Interviewer: The target is mitochondrial inner membrane protease subunit 2 from Strongyloides.

Target sequence: MAKKVVKYSFIAFLSGTFIVDRIGFPTTVVGCSMEPTLNGISRRDSYFTVKDIVWINRIKRNPQKSDIIAFIHPNNRNVLMIKRVIGIEGERKRFPKINDGRYFQIPQNFLCVGSDNKIKNISSDSYNFGPIPKGLVIGTATHIIWPPSRWGKLI

Starting minibinder sequence: SDDDEFEKKLKKALKKYGDDGYDPSSDSDQELKTNFGIVFKALANPDLTDDDPETYKKLLKVFLRLRKELQKRTGKTYGELDFEAMED

Co-folded model of the target and the binder:
């Protein structure tokens, strides 16, 4: 009896860590950089102080243009960022602070990211730090899963 | 073969700069730039976090450490340093 309970508890623990590592996990969206897409107020949403919880899909390994991704902040490994892919490898981009403001081609396995919030000056994206290597990407935000009034697929 | 040589250089860079006690400020600019380039290109691998998470953690630590030191020496932004590493 007790040996079976310990065995199944251990198997359940390993299954949970496998799901988080290989399939996906939920995370709370903090901040306003992706408003109104994330943490925006819906016309039917009376919980405007509640932060969105999104599903981060870890199975998708090659982010596409317009995907919303979670990635490690290029300046601080303890900070996870959520931004929209605005450029993929092979595209030409120009940012005022990168390459003296001249056009450059995004190299293989690199991405440029931007913020959806057009009302505020947001400096924690590729307009400030340029392209990011794909190895910083943790996963793709695919759905809002909380609150229920905002439940749905992103994009 | 080319992958073996790159991996050898990467292991050397991670070993050298992975210790919290090692101070890269004594290294030449060229040595830092070369090792930063190696570490930066290793971060482009999108699967490393799943395949070898301990190496990924060390890689990320070394990447941030070398870039910070290069910024201090050159005055360039992180974006400019990363851009130069991409072109090497």
């Amino acid at each position: 009896m007790a040996k079976k309970v310990v065995k199944y508890s251990f198997i359940a623990f390993l299954s949970g860590t496998f799901i988080v590592d290989r399939i996906g996990f939920p995370t709370t969206v903090v901040g306003c950089s992706m408003e109104p897409t994330l943490n925006g107020i819906s016309r039917r949403d009376s919980y405007f102080t509640v932060k969105d919880i999104v599903w981060i899909n870890r199975i998708k390994r090659n982010p596409q243009k317009s995907d919303i991704i979670a990635f490690i902040h290029p300046n601080n490994r303890n900070v996870l960022m959520i931004k929209r892919v605005i450029g993929i490898e092979g595209e030409r981009k120009r940012f005022p602070k990168i390459n003296d403001g001249r056009y450059f081609q995004i190299p293989q396995n690199f991405l440029c990211v931007g913020s959806d919030n057009k009302i505020k000056n947001i400096s924690s994206d590729s307009y400030n730090f340029g392209p990011i290597p794909k190895g910083l990407v943790i996963g793709t935000a695919t759905h809002i899963i909380w609150p229920p009034s905002r439940w749905g697929k992103l994009i | 073969s080319d992958d073996d040589e790159f991996e050898k250089k990467l292991k050397k860079a991670l070993k050298k700069y992975g210790d919290d006690g090692y101070d890269p400020s004594s290294d030449s600019d060229q040595e830092l730039k070369t090792n930063f380039g190696i570490v930066f290109k290793a971060l482009a691998n999108p699967d490393l976090t799943d395949d070898d998470p301990e190496t990924y953690k060390k890689l990320l630590k070394v990447f941030l450490r070398l870039r910070k030191e290069l910024q201090k020496r050159t005055g360039k932004t992180y974006g400019e340093l990363d851009f130069e590493a991409m072109e090497d």

All structures and outcomes here come from comparing computed predictions, not from measurements.

What happens when the binder's asparagine 45 is changed to arginine?

Designer: Asn45 sits in a loop, with no assignable contacts because the starting binder has no reliable placement on the target. The design ranks worse, so the parent sequence stays. Its placement is also uncertain, so contacts cannot explain the drop.

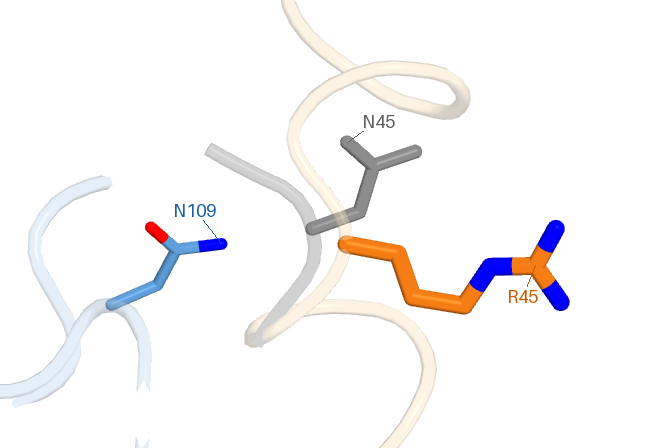
Asparagine 45 to arginine near target Asn109, with the old binder overlaid on the new pose, the old side chain gray, the new one orange and the target residue blue. These views use one predicted model apiece and draw its polar contacts as dashes; the text counts only contacts that most of the models share.

Interviewer: What about arginine 67 to proline together with tyrosine 78 to glutamate?

Designer: These lie in binder helices 3 and 4, again without trustworthy contacts. The pair is predicted to be damaging and is dropped. No dependable pose emerges. Proline may disrupt its helix, but the two effects cannot be separated.

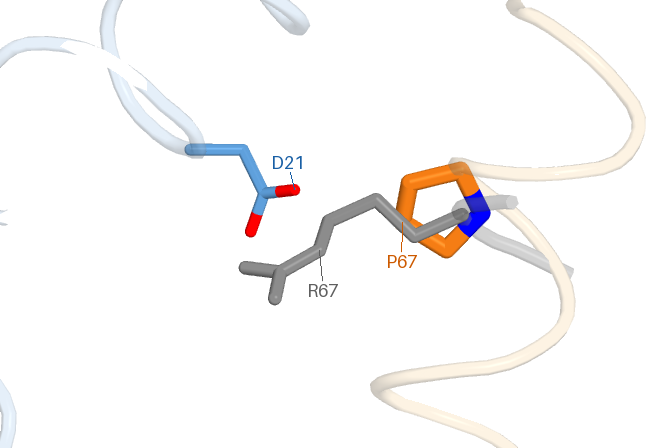
Arginine 67 to proline near target Asp21, with the old binder overlaid on the new pose.

Interviewer: And leucine 64 to aspartate?

Designer: Leu64, in binder helix 3, likewise has no definite partner. This design ranks far better and becomes the parent sequence. Asp64 forms a salt bridge with target Arg77. A negative charge facing that arginine plausibly helps settle the binder into one orientation.

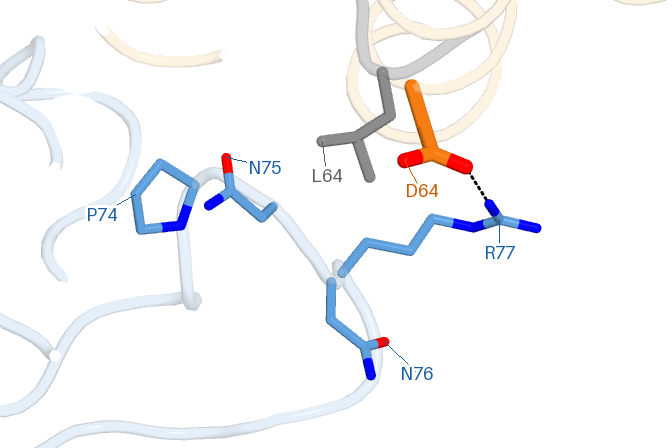
Leucine 64 to aspartate, with target Pro74, Asn75, Asn76 and Arg77.

Interviewer: How does asparagine 35 to isoleucine fare?

Designer: Asn35, in binder helix 2, makes no consistent contact with the target. The swap ranks worse and is left behind. Isoleucine finds no partner either, so the interface offers no explanation.

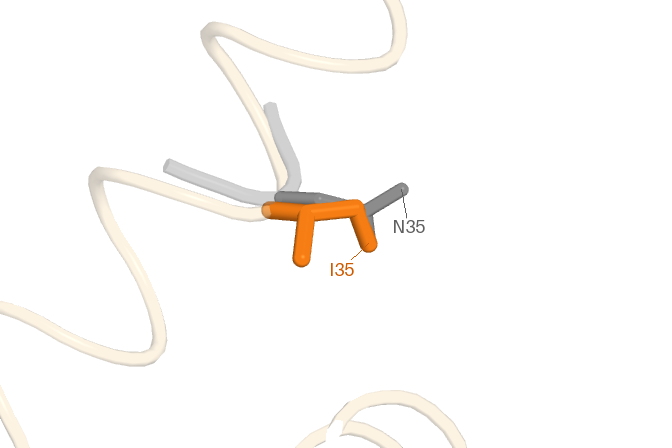
Asparagine 35 to isoleucine, with no target residue near enough to draw.

Interviewer: What comes of proline 46 to glutamine plus arginine 67 to alanine?

Designer: The binder's loop residue Pro46 rests against target Lys134, while its Arg67 hydrogen-bonds to the backbone of target Pro74. Together the swaps are predicted to be damaging, and neither is kept.

Gln46 still touches Lys134 and adds a hydrogen bond to its backbone, but Ala67 loses hold of the target. Elsewhere, binder Phe63 meets target Pro74, and binder Phe83 leaves target Ile98. Losing the arginine's bond or the proline's rigidity may outweigh the gains.

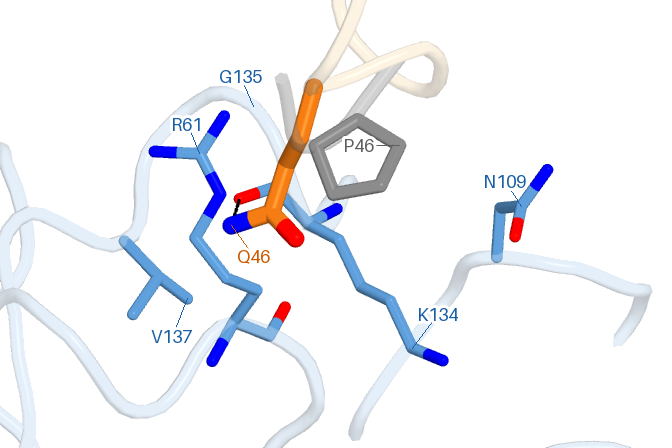
Proline 46 to glutamine, with target Arg61, Asn109, Lys134 and Gly135.

Interviewer: What about phenylalanine 83 to isoleucine?

Designer: Phe83, in binder helix 4, lies against target Ile98, Asn99 and Phe104. The design ranks worse, so phenylalanine stays. Isoleucine reaches the same residues, which suggests that a flat ring fits this surface better than a smaller, branched side chain.

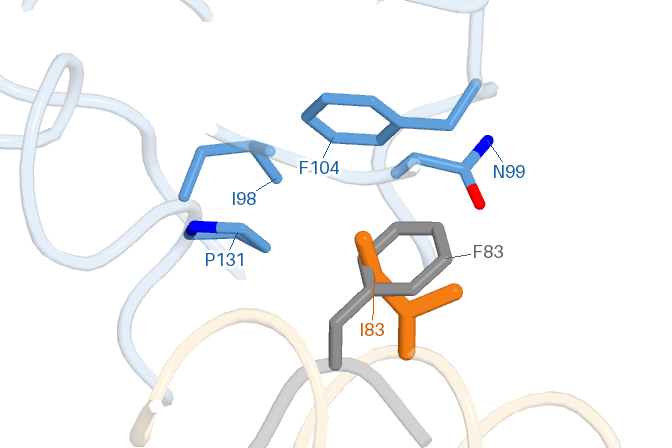
Phenylalanine 83 to isoleucine, with target Ile98, Asn99, Phe104 and Pro131.

Interviewer: And threonine 49 to glutamate?

Designer: Thr49, in the binder's loop, only grazes target Arg58, Arg61 and Gly135. The swap is predicted to be advantageous and joins Asp64 in the parent sequence. Glu49 forms salt bridges with target Arg58 and Lys60, although binder Asp50 loses its bridge to target Arg61. The longer, acidic side chain probably suits this basic patch in both reach and charge.

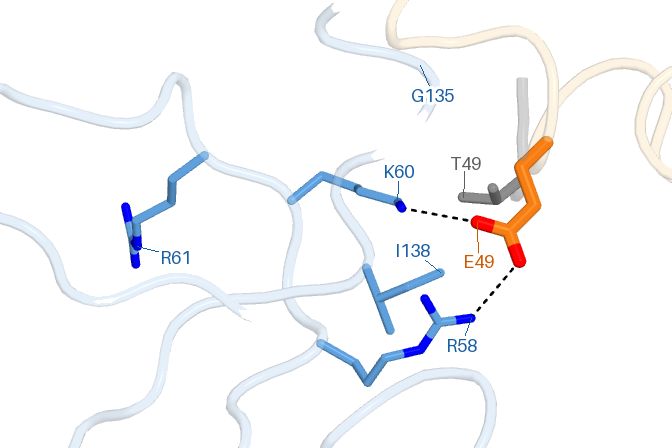
Threonine 49 to glutamate, with target Arg58, Lys60, Arg61 and Gly135.

Interviewer: How about leucine 60 to phenylalanine with phenylalanine 83 to tryptophan?

Designer: Leu60, in binder helix 3, touches target Ile72 and Arg77, and binder Phe83 still covers target Ile98, Asn99 and Phe104. This design ranks far worse and is discarded. The binder can no longer be placed reliably. Both swaps add bulk, so crowding is plausible, though either could be responsible.

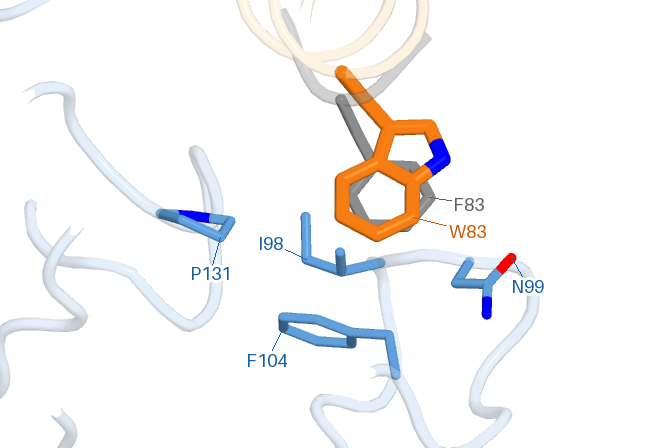
Phenylalanine 83 to tryptophan, with target Ile98, Asn99, Phe104 and Pro131.

Interviewer: What happens with phenylalanine 40 to leucine and aspartate 82 to phenylalanine?

Designer: Phe40, in binder helix 2, sits against target Phe110 and Pro133. Asp82, in helix 4, just brushes target Pro74. The pair ranks better, and both swaps enter the parent sequence.

Leu40 keeps the same partners, while Phe82 nestles among target Phe104, Pro107, Phe110 and Pro131. Binder Leu43, Ala44 and Pro46 gain contacts, and binder Lys61, Tyr78 and Met86 lose some. Covering that hydrophobic patch with a ring is a likely benefit, but neither swap appears alone to confirm it.

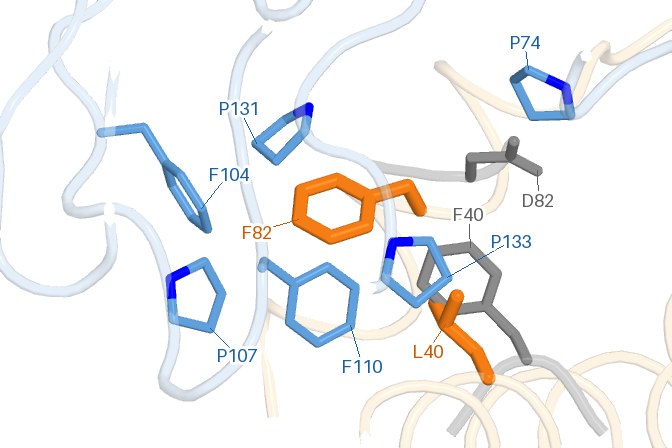
Aspartate 82 to phenylalanine and phenylalanine 40 to leucine, with target Phe104, Pro107, Phe110, Pro131 and Pro133.

Interviewer: And leucine 40 to valine?

Designer: Binder Leu40 contacts target Phe110 and Pro133. Valine is predicted to be tolerated, ranking about the same, so leucine stays. Val40 retains only Phe110, while binder Glu80 gains contact with target Ile98. The position seems to accept hydrophobic side chains of several sizes.

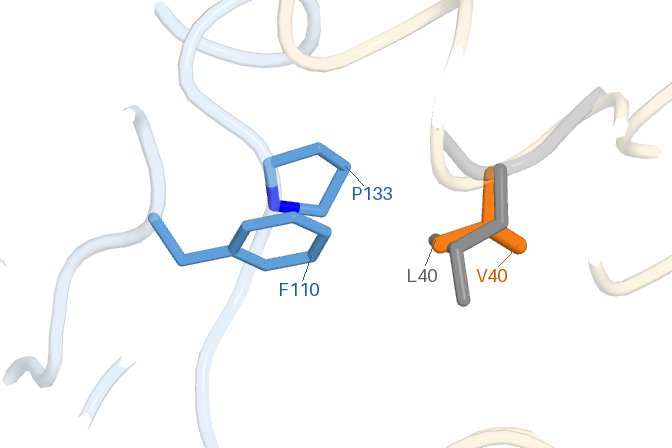
Leucine 40 to valine, with target Phe110 and Pro133.

Interviewer: What about leucine 43 to alanine with alanine 44 to tyrosine?

Designer: Both are in binder helix 2. Leu43 fits against target Pro133, Gly135 and Leu136, and its backbone hydrogen-bonds to that of Gly135. Ala44 touches target Asn109 and Phe110. The design ranks far worse and is not kept.

Ala43 now meets Asn109 and Phe110, while Tyr44 takes over the backbone bond to Gly135. Binder Pro46 gains target Arg61, but binder Leu40 and Leu60 lose target Pro133 and Ile72, respectively. This exchange of partners suggests that reversing the large and small side chains shifts the helix.

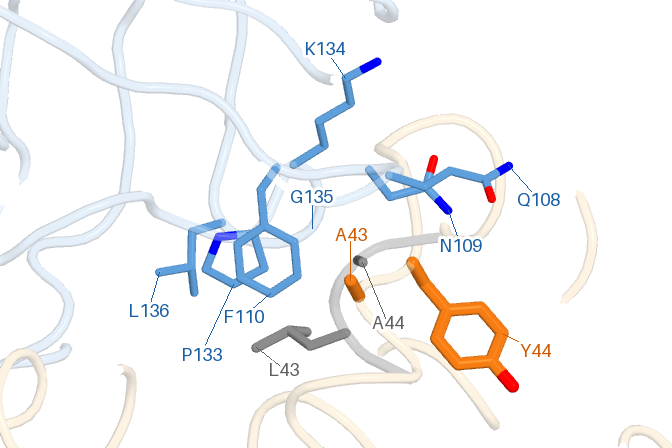
Leucine 43 to alanine and alanine 44 to tyrosine, with target Asn109, Phe110, Pro133, Gly135 and Leu136.

Interviewer: How does phenylalanine 63 to glutamate do?

Designer: Phe63, in binder helix 3, makes only glancing contact with target Pro74. The ranking is essentially unchanged, and the parent sequence stands. Glu63 forms a salt bridge with target Arg77, and binder Leu60 gains a backbone hydrogen bond there. However, binder Arg67 now lies near that same positive charge, and binder Leu43 and Leu60 lose some packing. The gains and losses may cancel.

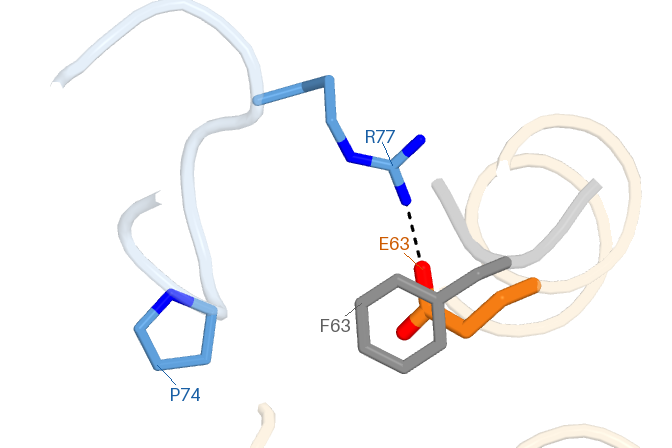
Phenylalanine 63 to glutamate, with target Pro74 and Arg77.

Interviewer: And aspartate 50 to glutamate?

Designer: In the current parent sequence, the loop residue Asp50 again forms a salt bridge with target Arg61. The swap is predicted to be tolerated but is not adopted. Glu50 has no lasting target contact, so that bridge probably contributes little.

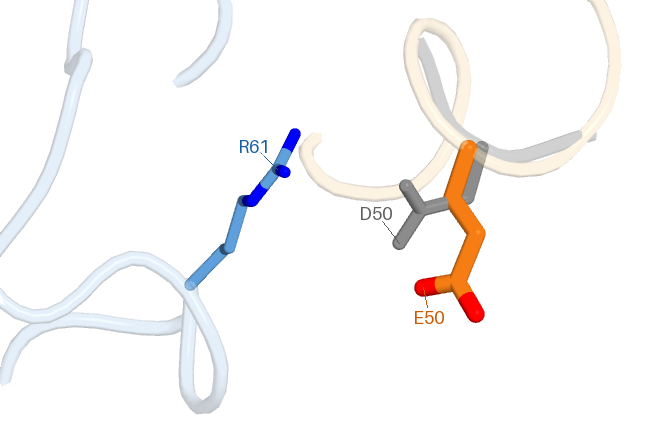
Aspartate 50 to glutamate, with target Arg61.

Interviewer: What about arginine 73 to lysine?

Designer: Arg73, in binder helix 3, has no regular partner on the target. This design ranks about level with the parent sequence, which stays. Lysine has no partner either and preserves the charge, which may explain the indifference. A salt bridge appears between binder Glu87 and target Arg102 without evident benefit.

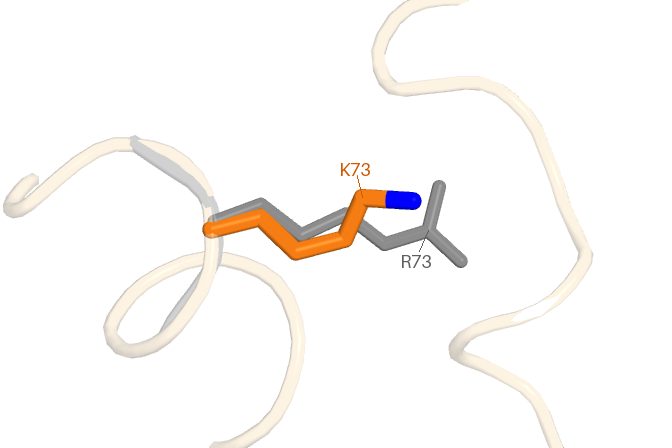
Arginine 73 to lysine, with no target residue near enough to draw.

Interviewer: And glutamate 80 to aspartate?

Designer: Glu80, in binder helix 4, skims target Ile98. The swap is predicted to be tolerated, leaving the parent sequence as it is. Asp80 touches Ile98 just as lightly, so length seems unimportant here.

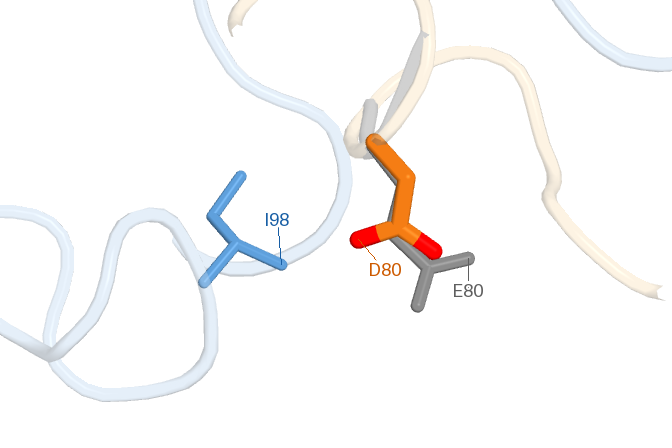
Glutamate 80 to aspartate, with target Ile98.

Interviewer: What comes of tyrosine 56 to lysine with tyrosine 78 to alanine?

Designer: Tyr56, in binder helix 3, leans on target Gly135 and hydrogen-bonds to its backbone. Binder Tyr78 lies against target Pro74 and Phe129, bonds through its own backbone to target Asn75, and hydrogen-bonds to the backbone of target Pro131. The pair ranks worse, so both tyrosines stay.

Lys56 keeps the hydrogen bond but loses the packing, and Ala78 only grazes Asn75 and Phe129. Binder Leu43, Glu49 and Phe82 also lose contacts, despite gains at Phe63 and Glu87. The rings probably help seat the interface, though their separate contributions are unknown.

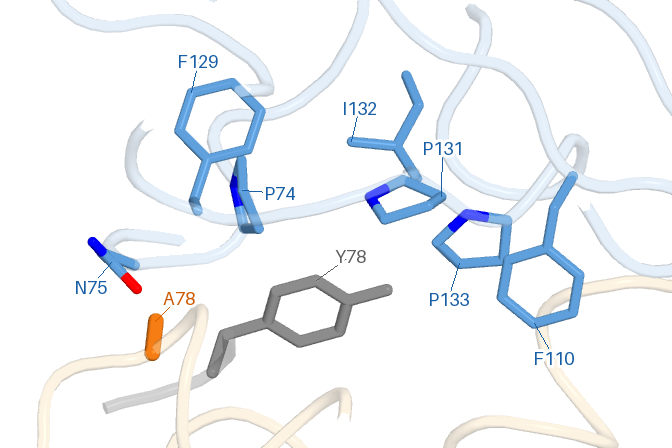
Tyrosine 78 to alanine, with target Pro74, Asn75, Phe129 and Pro131.

Interviewer: How about glutamate 49 to tyrosine with glutamate 80 to tyrosine?

Designer: Binder Glu49 now forms salt bridges with target Arg58 and Arg61, while binder Glu80 hardly reaches target Ile98. The design ranks about the same and is not carried forward. Tyr49 hydrogen-bonds to Arg58 and lies against both arginines, and Tyr80 settles onto Ile98. These contacts may compensate for the lost salt bridges.

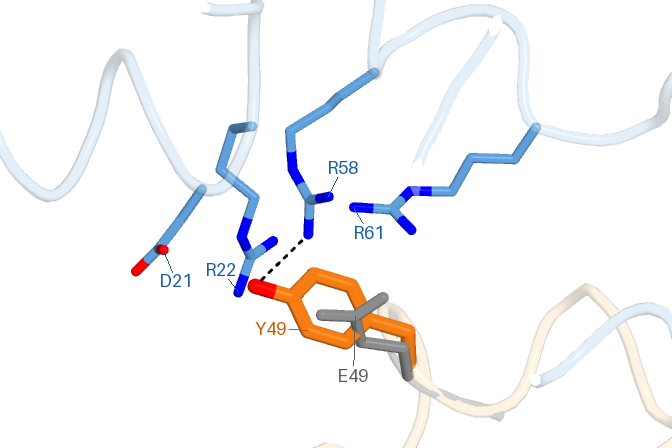
Glutamate 49 to tyrosine, with target Asp21, Arg22, Arg58 and Arg61.

Interviewer: Which design ranks best overall?

Designer: The one combining leucine 64 to aspartate, threonine 49 to glutamate, phenylalanine 40 to leucine and aspartate 82 to phenylalanine. It ranks far better than the start, and its interface is predicted with confidence.

Its sequence is: SDDDEFEKKLKKALKKYGDDGYDPSSDSDQELKTNFGIVLKALANPDLEDDDPETYKKLLKVFDRLRKELQKRTGKTYGELFFEAMED

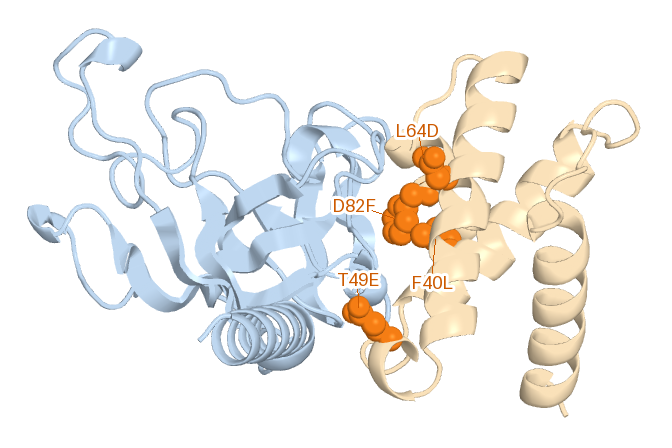
The whole final complex, with the target pale blue, the binder pale orange and the side chains that differ from the start as orange spheres.

Interviewer: What does this target want from a binder?

Designer: The predictions favor a hydrophobic center with polar contacts around it. Binder Phe82, Phe83 and Met86 cover the patch around target Phe104, Phe110 and Pro131. In helix 2, the favored pattern is a hydrophobic residue at 40, leucine at 43 and a small residue at 44. Binder Tyr56, Arg67 and Tyr78 combine packing with hydrogen bonds to the target's backbone, though their support, like that for 43, 44 and 82, comes from paired swaps.

Near the target's positive charges, the predictions favor aspartate at binder position 64, which in the final model rests against target Arg77 without its earlier salt bridge. Position 49 suits a side chain that engages target Arg58 and Arg61: glutamate, or possibly tyrosine.

They disfavor isoleucine at binder position 35 or 83, enlarging 60 and 83 together, reversing the sizes at 43 and 44, and jointly replacing Pro46 and Arg67 or Tyr56 and Tyr78. An extra salt bridge does not ensure a better ranking, particularly when packing is lost along with it.